# Shaping a minibinder for a Streptococcus oralis DUF1524 protein

The target is a DUF1524 domain-containing protein from Streptococcus oralis, and the sequence used here may be a single domain of it. Its binding site is largely helical, with hydrophobic patches bordered by polar and charged side chains.

Target sequence: MAFLSLFNAMNDRKIKSKQFKSIIALVTKYNVLNSIKAEGYGSTTNKIQAIYKKMAKKFNEETLDTSSLNHFIKKQLDTVKPGLESIKQSAKVFDKGDKIKGSKDLKARDLAKYILVTLEIERIRLDDKNTANKALKYVYDLSIEHIVDRKNHNELGDIVYDLGNLVLLENTEHSNSTDKKSMYENSNVNLIKVLRDNIENFEEKNITERHDKLLEEFYNIVTK

Starting binder, 63 residues long: MDTKKLTKKQIFKYLDFFADVFGYDDITDKELDEFTDSVYDNHDGKAIMNHVLNFGFLMLLAN

Modelled complex:
């Protein structure tokens, strides 16, 4: 409700494309980080709703200019910005596959997908800026794959579901499960290319190290 | 938090608007409709608006 009120207020004012782009970018960044962070059931929701109401009111006052508006929005959203350590300590990003039960597990998988897609798009963009625009659908259509097979859950526990054990993989290679090493060697996914030499020796330590690395990379993308 | 369930038409409208605003001109209406279906079909109504916003960020990042 509060976000739709903000959106409508911005649209009714015919806010310039650049200003609207800036506001939506900030709102999406901070919403995602607050979905991932380790602490704070419910306490952040009220703060975020109040921020959106203040922003909508500010748009309705008709005294806004671009610099003042952007400063106001950033200042408000910074009050709810999670720190890097809160993000890295998160246990909210995982994929149970066929063991998914209920909306919490679905949300965790959706966050995992979003983070992995974001990281892959950024790596494509850094390699060739013009290619990233064309790659979004290709990357979004990739499937989540578990590096250490989920059947190892009895030995390793829930860590096999964790973000640090997840990659994106081409669907046709995913359906051909006879040789995981070959699937990884033939993949064009940048997240997989860095794993090719370590795939057979990937274990719990690698999962925990990769968890931290991926979330730090994501945090840096989102907060820049 | 926006908990109201969005229709496919509303989701399409928001995604089309984000593509236009962010200069993501290569997306076709068919592809946009497929993204709309993915957002609508894979999430409960409590989270739909967050997924629309997240896709907007991906469009911004990719451009």
């Amino acid at each position: 409700m509060a976000f739709l009120s903000l959106f409508n207020a911005m649209n009714d004012r015919k806010i310039k494309s650049k200003q609207f782009k800036s506001i939506i970018a900030l709102v999406t960044k901070y919403n995602v980080l607050n979905s991932i962070k380790a602490e704070g059931y419910g306490s952040t929701t009220n703060k975020i709703q109040a921020i959106y109401k203040k922003m909508a009111k500010k748009f309705n006052e008709e005294t806004l200019d671009t610099s003042s508006l952007n400063h106001f929005i950033k200042k408000q959203l910074d009050t709810v910005k999670p720190g890097l350590e809160s993000i890295k300590q998160s246990a909210k990003v995982f994929d149970k596959g066929d063991k998914i039960k209920g909306s919490k597990d679905l949300k965790a998988r959706d966050l995992a997908k979003y983070i992995l897609v974001t990281l892959e798009i950024e790596r494509i963009r850094l390699d060739d800026k013009n290619t990233a625009n064309k790659a979004l659908k290709y990357v979004y259509d990739l499937s989540i794959e578990h590096i250490v097979d989920r059947k190892n859950h009895n030995e390793l526990g829930d860590i096999v579901y964790d973000l640090g054990n997840l990659v994106l993989l081409e669907n046709t290679e995913h359906s051909n499960s006879t040789d995981k090493k070959s699937m990884y060697e033939n993949s064009n996914v940048n997240l997989i290319k860095v794993l090719r030499d370590n795939i057979e020796n990937f274990e719990e330590k690698n999962i925990t190290e990769r968890h931290d690395k991926l979330l730090e990379e994501f945090y840096n993308i989102v907060t820049k | 938090m926006d908990t109201k369930k969005l229709t496919k038409k509303q989701i399409f409208k928001y995604l089309d608007f984000f593509a236009d605003v962010f200069g993501y001109d290569d997306i076709t209406d068919k592809e946009l409709d497929e993204f709309t279906d993915s957002v609508y079909d894979n999430h409960d109504g409590k989270a739909i608006m967050n997924h629309v916003l997240n896709f907007g960020f991906l469009m911004l990042l990719a451009n």

The binder's first helix lies against target F7, F20 and I24, its second against target K137 and Y140, and its third against a surface that includes target Y114, T118 and I121. All structures and binding effects described here are computed, not measured. Each candidate adds mutations to the best design so far, called the reference, and mutated positions always belong to the binder.

## The first two helices and the loop between them

Q: Binder V21, in the first helix, rests against target F20 and K21. What does V to W at position 21 do?

A: The candidate ranks far lower and cannot be placed reliably on the target. Tryptophan is probably too bulky for the space valine occupies.

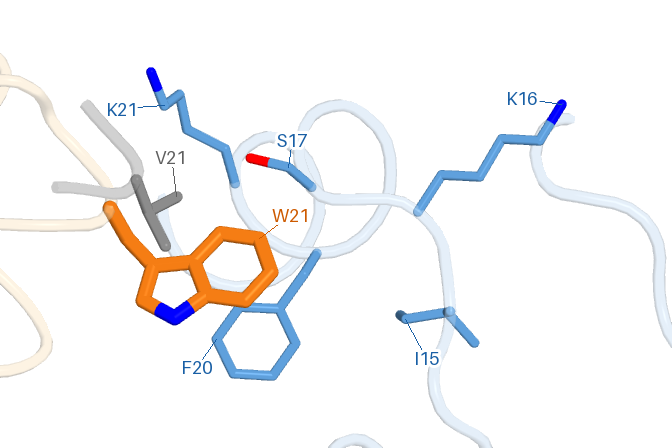
V to W at position 21, with the old side chain gray, the new one orange, and target residues, including S17, F20 and K21, blue. Dashes in these pictures mark polar contacts in a single prediction; the description keeps to bonds found in a majority of the models.

Q: In the second helix, binder E34 lies against target K137 and forms a salt bridge with it. How does E to K at position 34 fare?

A: It is predicted to bind more weakly, and its placement is uncertain. The charge reversal likely turns an attraction into a repulsion.

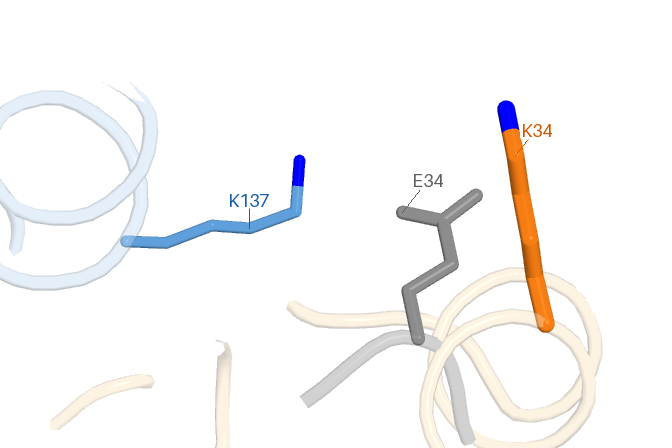
E to K at position 34, beside target K137.

Q: Binder F22 touches target K21 and I24. Binder Y24 touches target N133 and L136, hydrogen bonding to the former's backbone, while binder L58 meets target Y114, V117, T118, L136 and Y140. What follows from F to N at position 22, Y to F at position 24 and L to I at position 58?

A: The predicted effect is strongly negative, with no dependable binding arrangement. Losing a ring, losing a hydroxyl or moving a side-chain branch could each contribute.

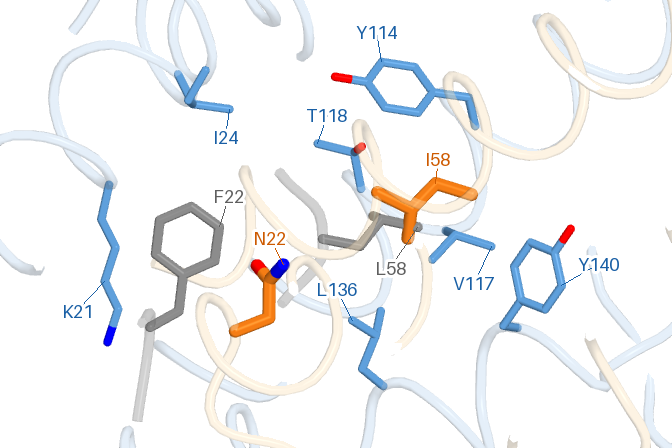
L to I at position 58 and F to N at position 22, with target residues including I24, Y114 and Y140.

Q: What if the loop tyrosine against target N133 and L136 changes alone, by Y to W at position 24?

A: This candidate ranks far lower and finds no clear position on the target. Aromatic character is apparently not enough, and the larger ring may fit poorly.

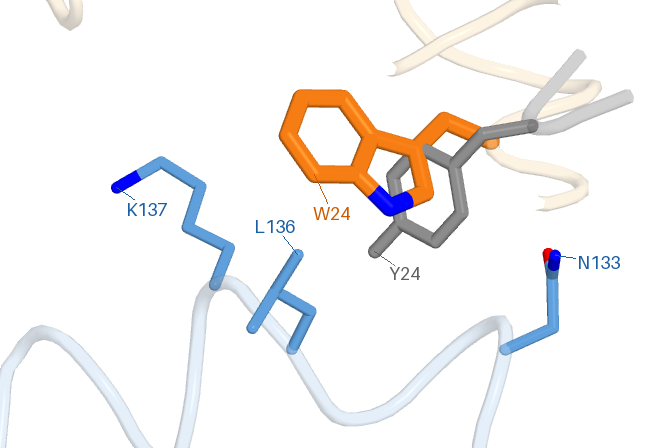
Y to W at position 24, overlaid on the earlier design's pose near target N133, L136 and K137.

Q: How does Y to E at position 24, replacing the same ring beside target N133 and L136, compare with the reference?

A: It is predicted to be strongly deleterious, again without a trustworthy pose. A charged side chain is probably a poor substitute for a ring lying against leucine.

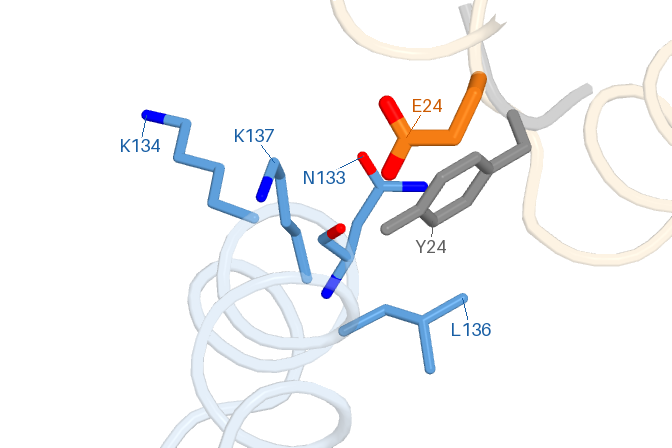
Y to E at position 24, overlaid on the earlier design's pose near target N133, K134, L136 and K137.

## The entrance to the third helix

Q: Binder I48 sits in the loop before the third helix and has no consistent contact with the target. What comes of I to T at position 48?

A: The candidate ranks far higher and becomes the reference. T48 makes no consistent contact either, but binder S38 gains hydrogen bonds to target K137 and D141, and binder V21 reaches target S17. Some contacts disappear, including the hydrogen bond from binder Y24 to target N133. The benefit seems indirect, perhaps because a smaller, polar loop residue lets the helices settle differently.

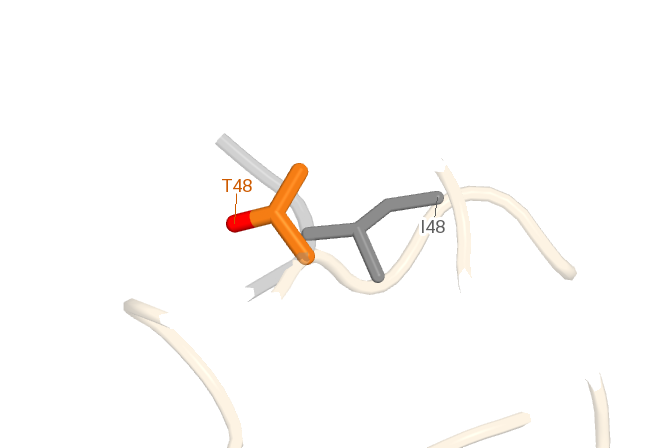
I to T at position 48, with no target residue near enough to draw.

Q: Next door, binder M49 leans on target F3. What is the effect of M to L at position 49?

A: It is predicted to be neutral and is not kept. L49 still meets target F3, while binder F18 and L58 add contacts with target T28 and I121, respectively. Either hydrophobic side chain seems adequate.

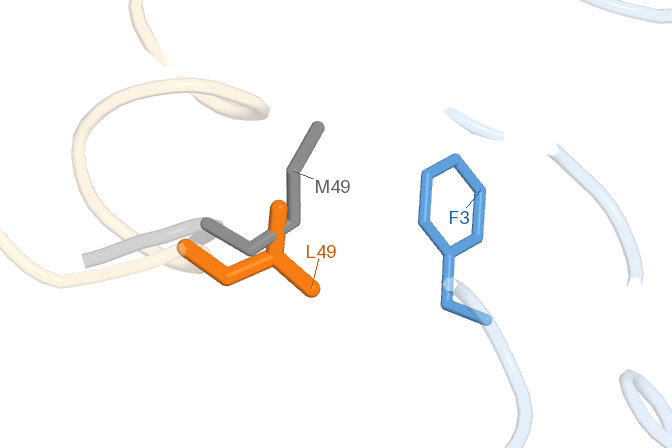
M to L at position 49, beside target F3.

## Across the three helical faces

Q: Binder E34 touches target K137, binder F35 touches target L136 and K137, and binder L60 touches target A25. What happens with E to R at position 34, F to Y at position 35 and L to F at position 60?

A: The modelled interface deteriorates sharply. None of the new residues holds a lasting contact, and binder A62 loses its backbone hydrogen bond to target N133. Arginine may repel target K137, as suspected for lysine, but the mutations cannot be judged separately.

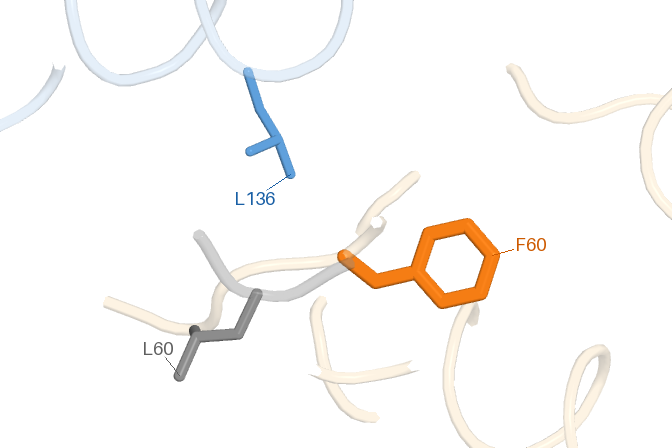
L to F at position 60, with the old binder overlaid on the new pose and target L136 drawn.

Q: Binder Y14 lies against target F7. Does Y to W at position 14 change the ranking?

A: The candidate ranks about the same, and the reference stays. W14 keeps the contact with target F7, suggesting room for either ring.

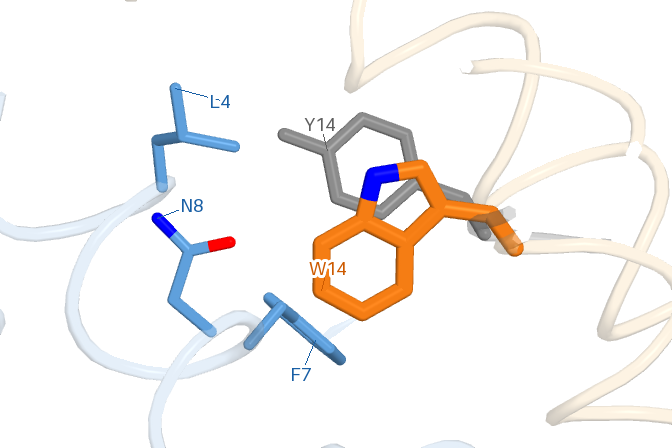
Y to W at position 14, with target L4, F7 and N8.

Q: Binder D20 hydrogen bonds to target S17, binder F22 covers target I24 and A25, and binder L60 also meets that alanine. What about D to E at position 20, F to L at position 22 and L to E at position 60?

A: The predicted effect is neutral, so none is carried forward. E20 preserves the hydrogen bond, L22 only grazes target K21 and I24, and E60 keeps the alanine contact while hydrogen bonding to target T28. Gains and losses may cancel.

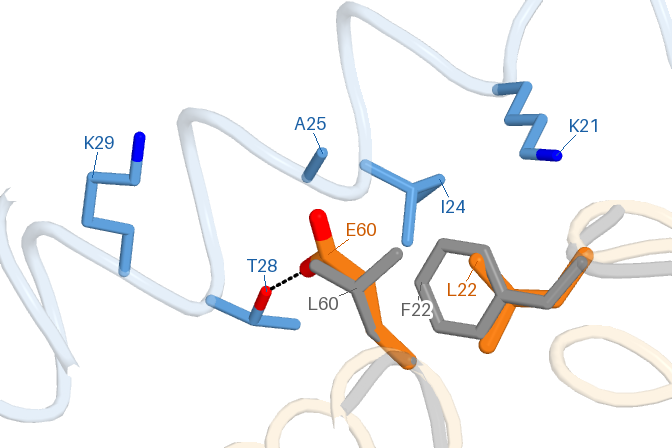
L to E at position 60 and F to L at position 22, with target residues including I24, A25 and T28.

Q: Binder D16 has no regular target partner, binder F35 meets target L136 and K137, and binder F55 meets target L136 and Y140. How do D to E at position 16, F to L at position 35 and F to Y at position 55 fare?

A: The candidate is predicted to bind more tightly and becomes the reference, with T48 retained. E16 remains unpartnered, Y55 keeps only target Y140, and L35 adds that tyrosine to the old contacts. Binder S38 and V39 now lie against it too, while binder N42 and H43 let go of it. This repacking may explain the gain, though no single mutation can take the credit.

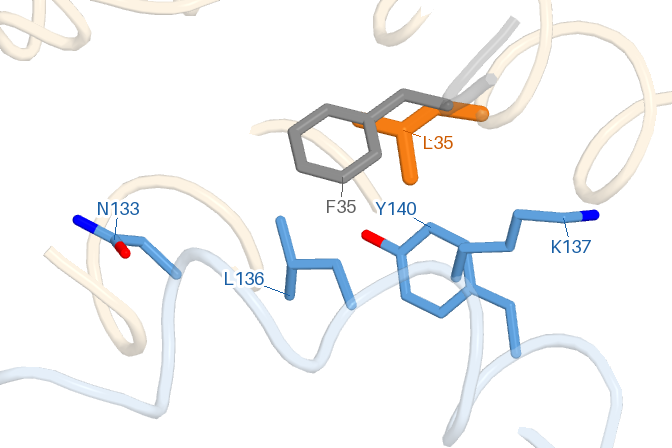
F to L at position 35, with target N133, L136, K137 and Y140.

## Around target N133 and L136

Q: Binder A62 nestles against target A132, N133 and L136, with a backbone-to-backbone hydrogen bond to the asparagine. What does A to R at position 62 do?

A: Predicted binding is much weaker. R62 touches and hydrogen bonds to target N133 but loses the other partners, and binder L35 and S38 leave target Y140. The long side chain probably prevents the close approach that alanine allows.

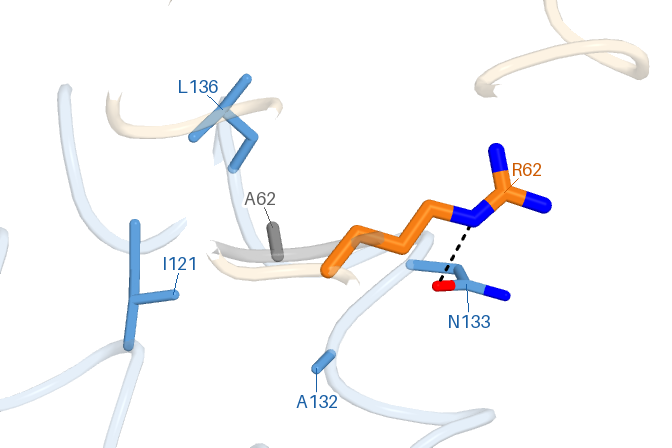
A to R at position 62, with target I121, A132, N133 and L136.

Q: Binder Y24 still rests on target N133 and L136. What results from Y to K at position 24?

A: The candidate ranks lower. K24 hydrogen bonds to target N133 but gives up target L136, and binder E31 gains a salt bridge to target K134. These polar contacts apparently do not make up for the tyrosine's fit.

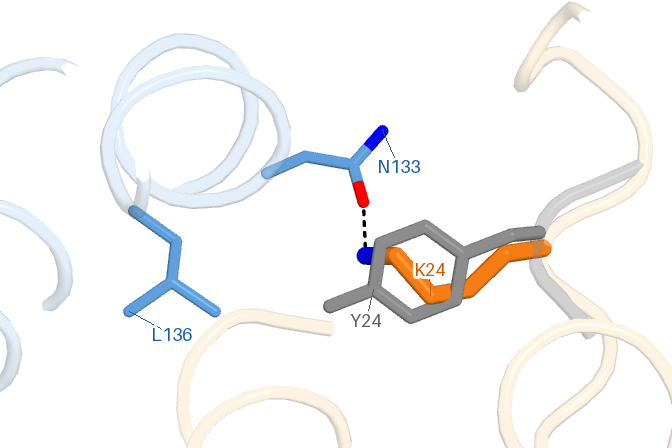
Y to K at position 24, beside target N133 and L136.

## The third helix and its neighbors

Q: Binder V21 touches target K21 and I24, and binder L35 touches target L136, K137 and Y140. Binder N54 hydrogen bonds to target N31, S35 and the V32 backbone, and through its own backbone to target Y114. What follows from V to L at position 21, L to Y at position 35 and N to A at position 54?

A: The modelled interface deteriorates greatly. L21 keeps its partners, Y35 trades target K137 and Y140 for a hydrogen bond to the target N133 backbone, and A54 retains only target Y114. Losing the asparagine's hydrogen bonds is a plausible cause, although the other mutations may share the blame.

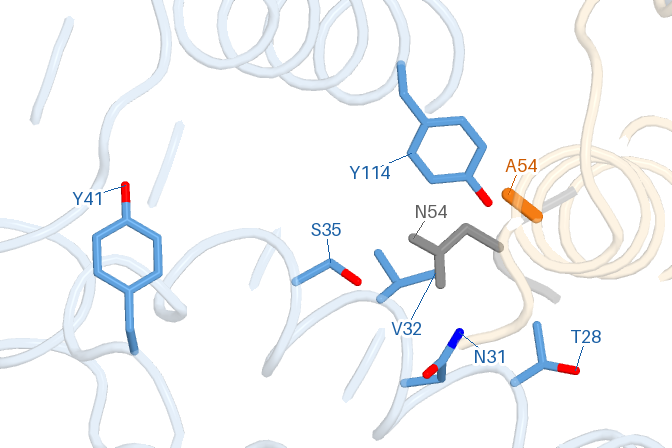
N to A at position 54, with target residues including N31, V32, S35 and Y114.

Q: Binder M59 only brushes target L136 and Y140. How does M to G at position 59 turn out?

A: It is predicted to be strongly deleterious, and no reliable complex emerges. Such light contacts hardly explain this. Glycine may destabilize the helix or leave a gap within the binder.

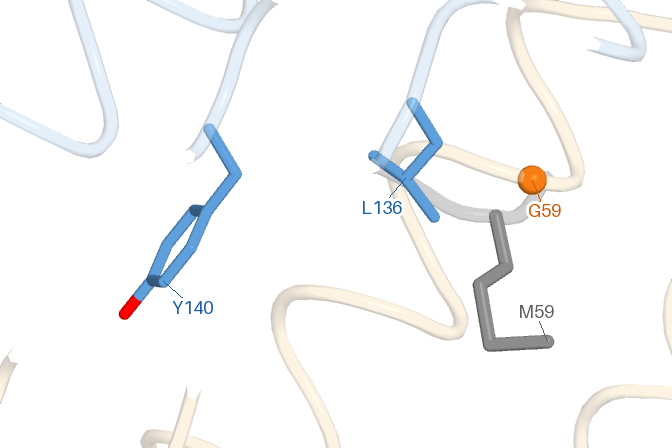
M to G at position 59, near target L136 and Y140.

Q: Binder F22 meets target K21, I24 and A25; binder L35 meets target L136, K137 and Y140; and binder L58 meets target Y114, T118, I121 and Y140. What happens with F to I at position 22, L to A at position 35 and L to Y at position 58?

A: The candidate ranks far lower, and the binder shifts on the target. I22 keeps only target K21, A35 has no lasting contact, and Y58 exchanges target T118 and I121 for V117. Shrinking two side chains while enlarging another likely spoils the match between the surfaces.

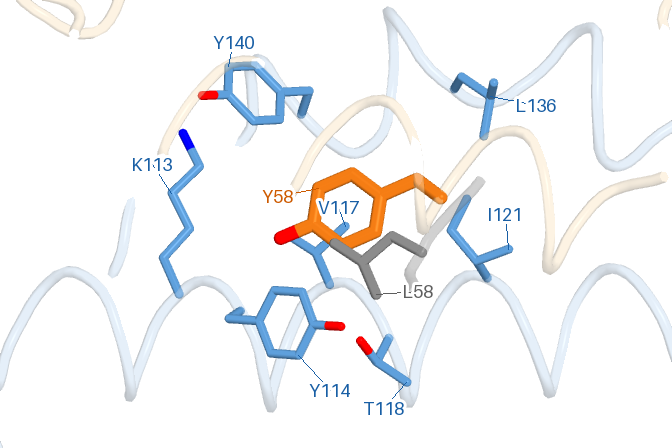
L to Y at position 58, with target residues including Y114, V117, T118, I121 and Y140.

Q: Binder F17 lies against target F7, M10 and I24, binder L53 against target F3 and N31, and binder L61 against target I121, E122 and I221. What is the effect of F to W at position 17, L to W at position 53 and L to Y at position 61?

A: The candidate is predicted to bind far more weakly. W17 and Y61 keep the old partners, and Y61 adds a hydrogen bond to target E122. W53 spreads over target F3, F7, I24, V27 and T28, hydrogen bonding to the threonine. However, binder L35, S38 and V39 all lose target Y140, so the added bulk may disturb the seating of the second helix.

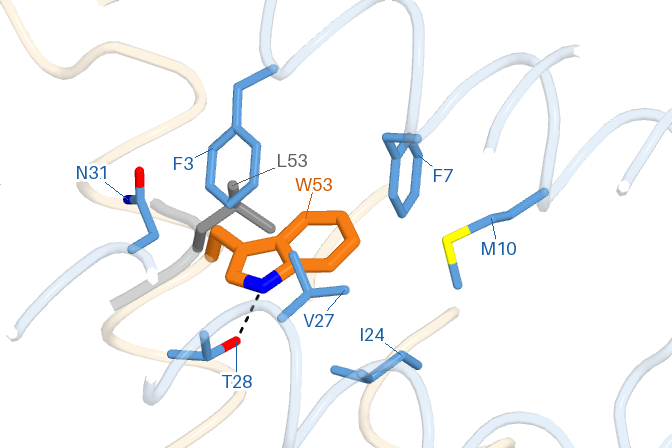
L to W at position 53, with target residues including F3, F7, I24, V27 and T28.

Q: Binder F17 covers target F7, M10 and I24, binder N54 hydrogen bonds to target N31, V32, S35 and Y114, and binder L60 touches target A25. What comes of F to H at position 17, N to Q at position 54 and L to P at position 60?

A: The predicted effect is strongly negative, and the binder's placement becomes uncertain. Proline may break the third helix, glutamine may overreach the asparagine's partners, and histidine may be too polar for its patch.

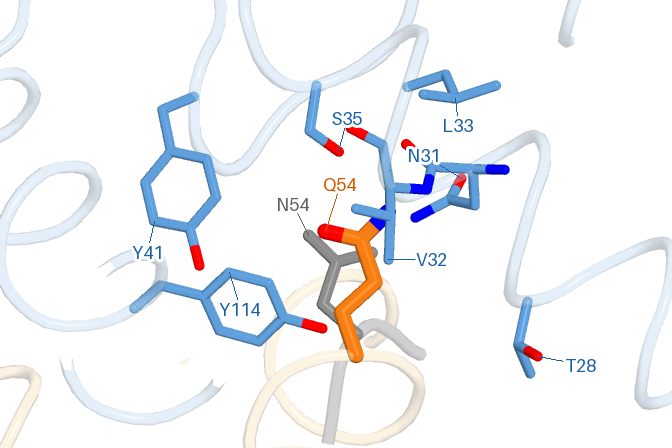
N to Q at position 54, overlaid on the earlier design's pose near target residues including N31, V32, S35 and Y114.

## The whole interface

The best design combines I to T at position 48, D to E at position 16, F to L at position 35 and F to Y at position 55. It ranks far higher than the start, and its interface is predicted with confidence.

Final binder: MDTKKLTKKQIFKYLEFFADVFGYDDITDKELDELTDSVYDNHDGKATMNHVLNYGFLMLLAN

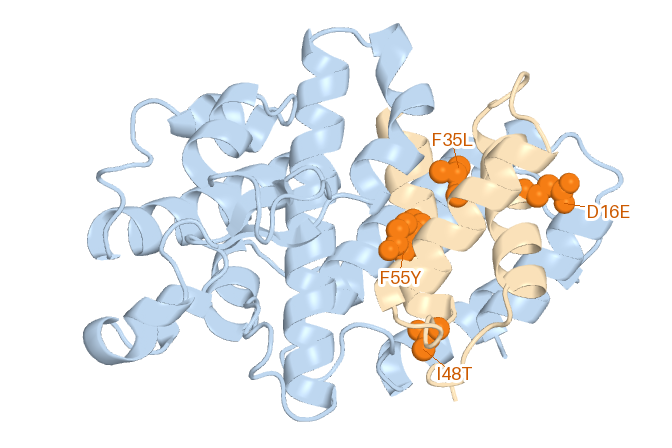
The final complex, with the target pale blue, the binder pale orange, and side chains that differ from the start as orange spheres.

The predictions favor hydrophobic side chains sized to their patches. Binder F17, F18, V21 and F22 cover the surface around target F7 and I24, while binder F57, L58 and L61 cover target V32, Y114, I121 and I221. Binder L35, S38, V39 and Y55 gather around target Y140, an arrangement that several lower-ranked candidates disrupt. Beside target N133 and L136, the favored binder residues are tyrosine at position 24 and a small alanine at 62.

Among polar residues, the predictions favor glutamate over a positive charge at position 34, and threonine at 48, which in the final model hydrogen bonds to the backbone of target G42. Binder N50 and N54 hydrogen bond to target N31 and S35, although neither is tested alone. Positions 14 and 49 accept the similar side chains tried.

The predictions argue against tryptophan at 21 or 24, a charge at 24, arginine at 62 and glycine at 59. Less directly, combined mutations warn against proline at 60 and large aromatics at 53, 58 and 61. Extra bulk is not expected to help when it costs the binder its fit elsewhere on this target.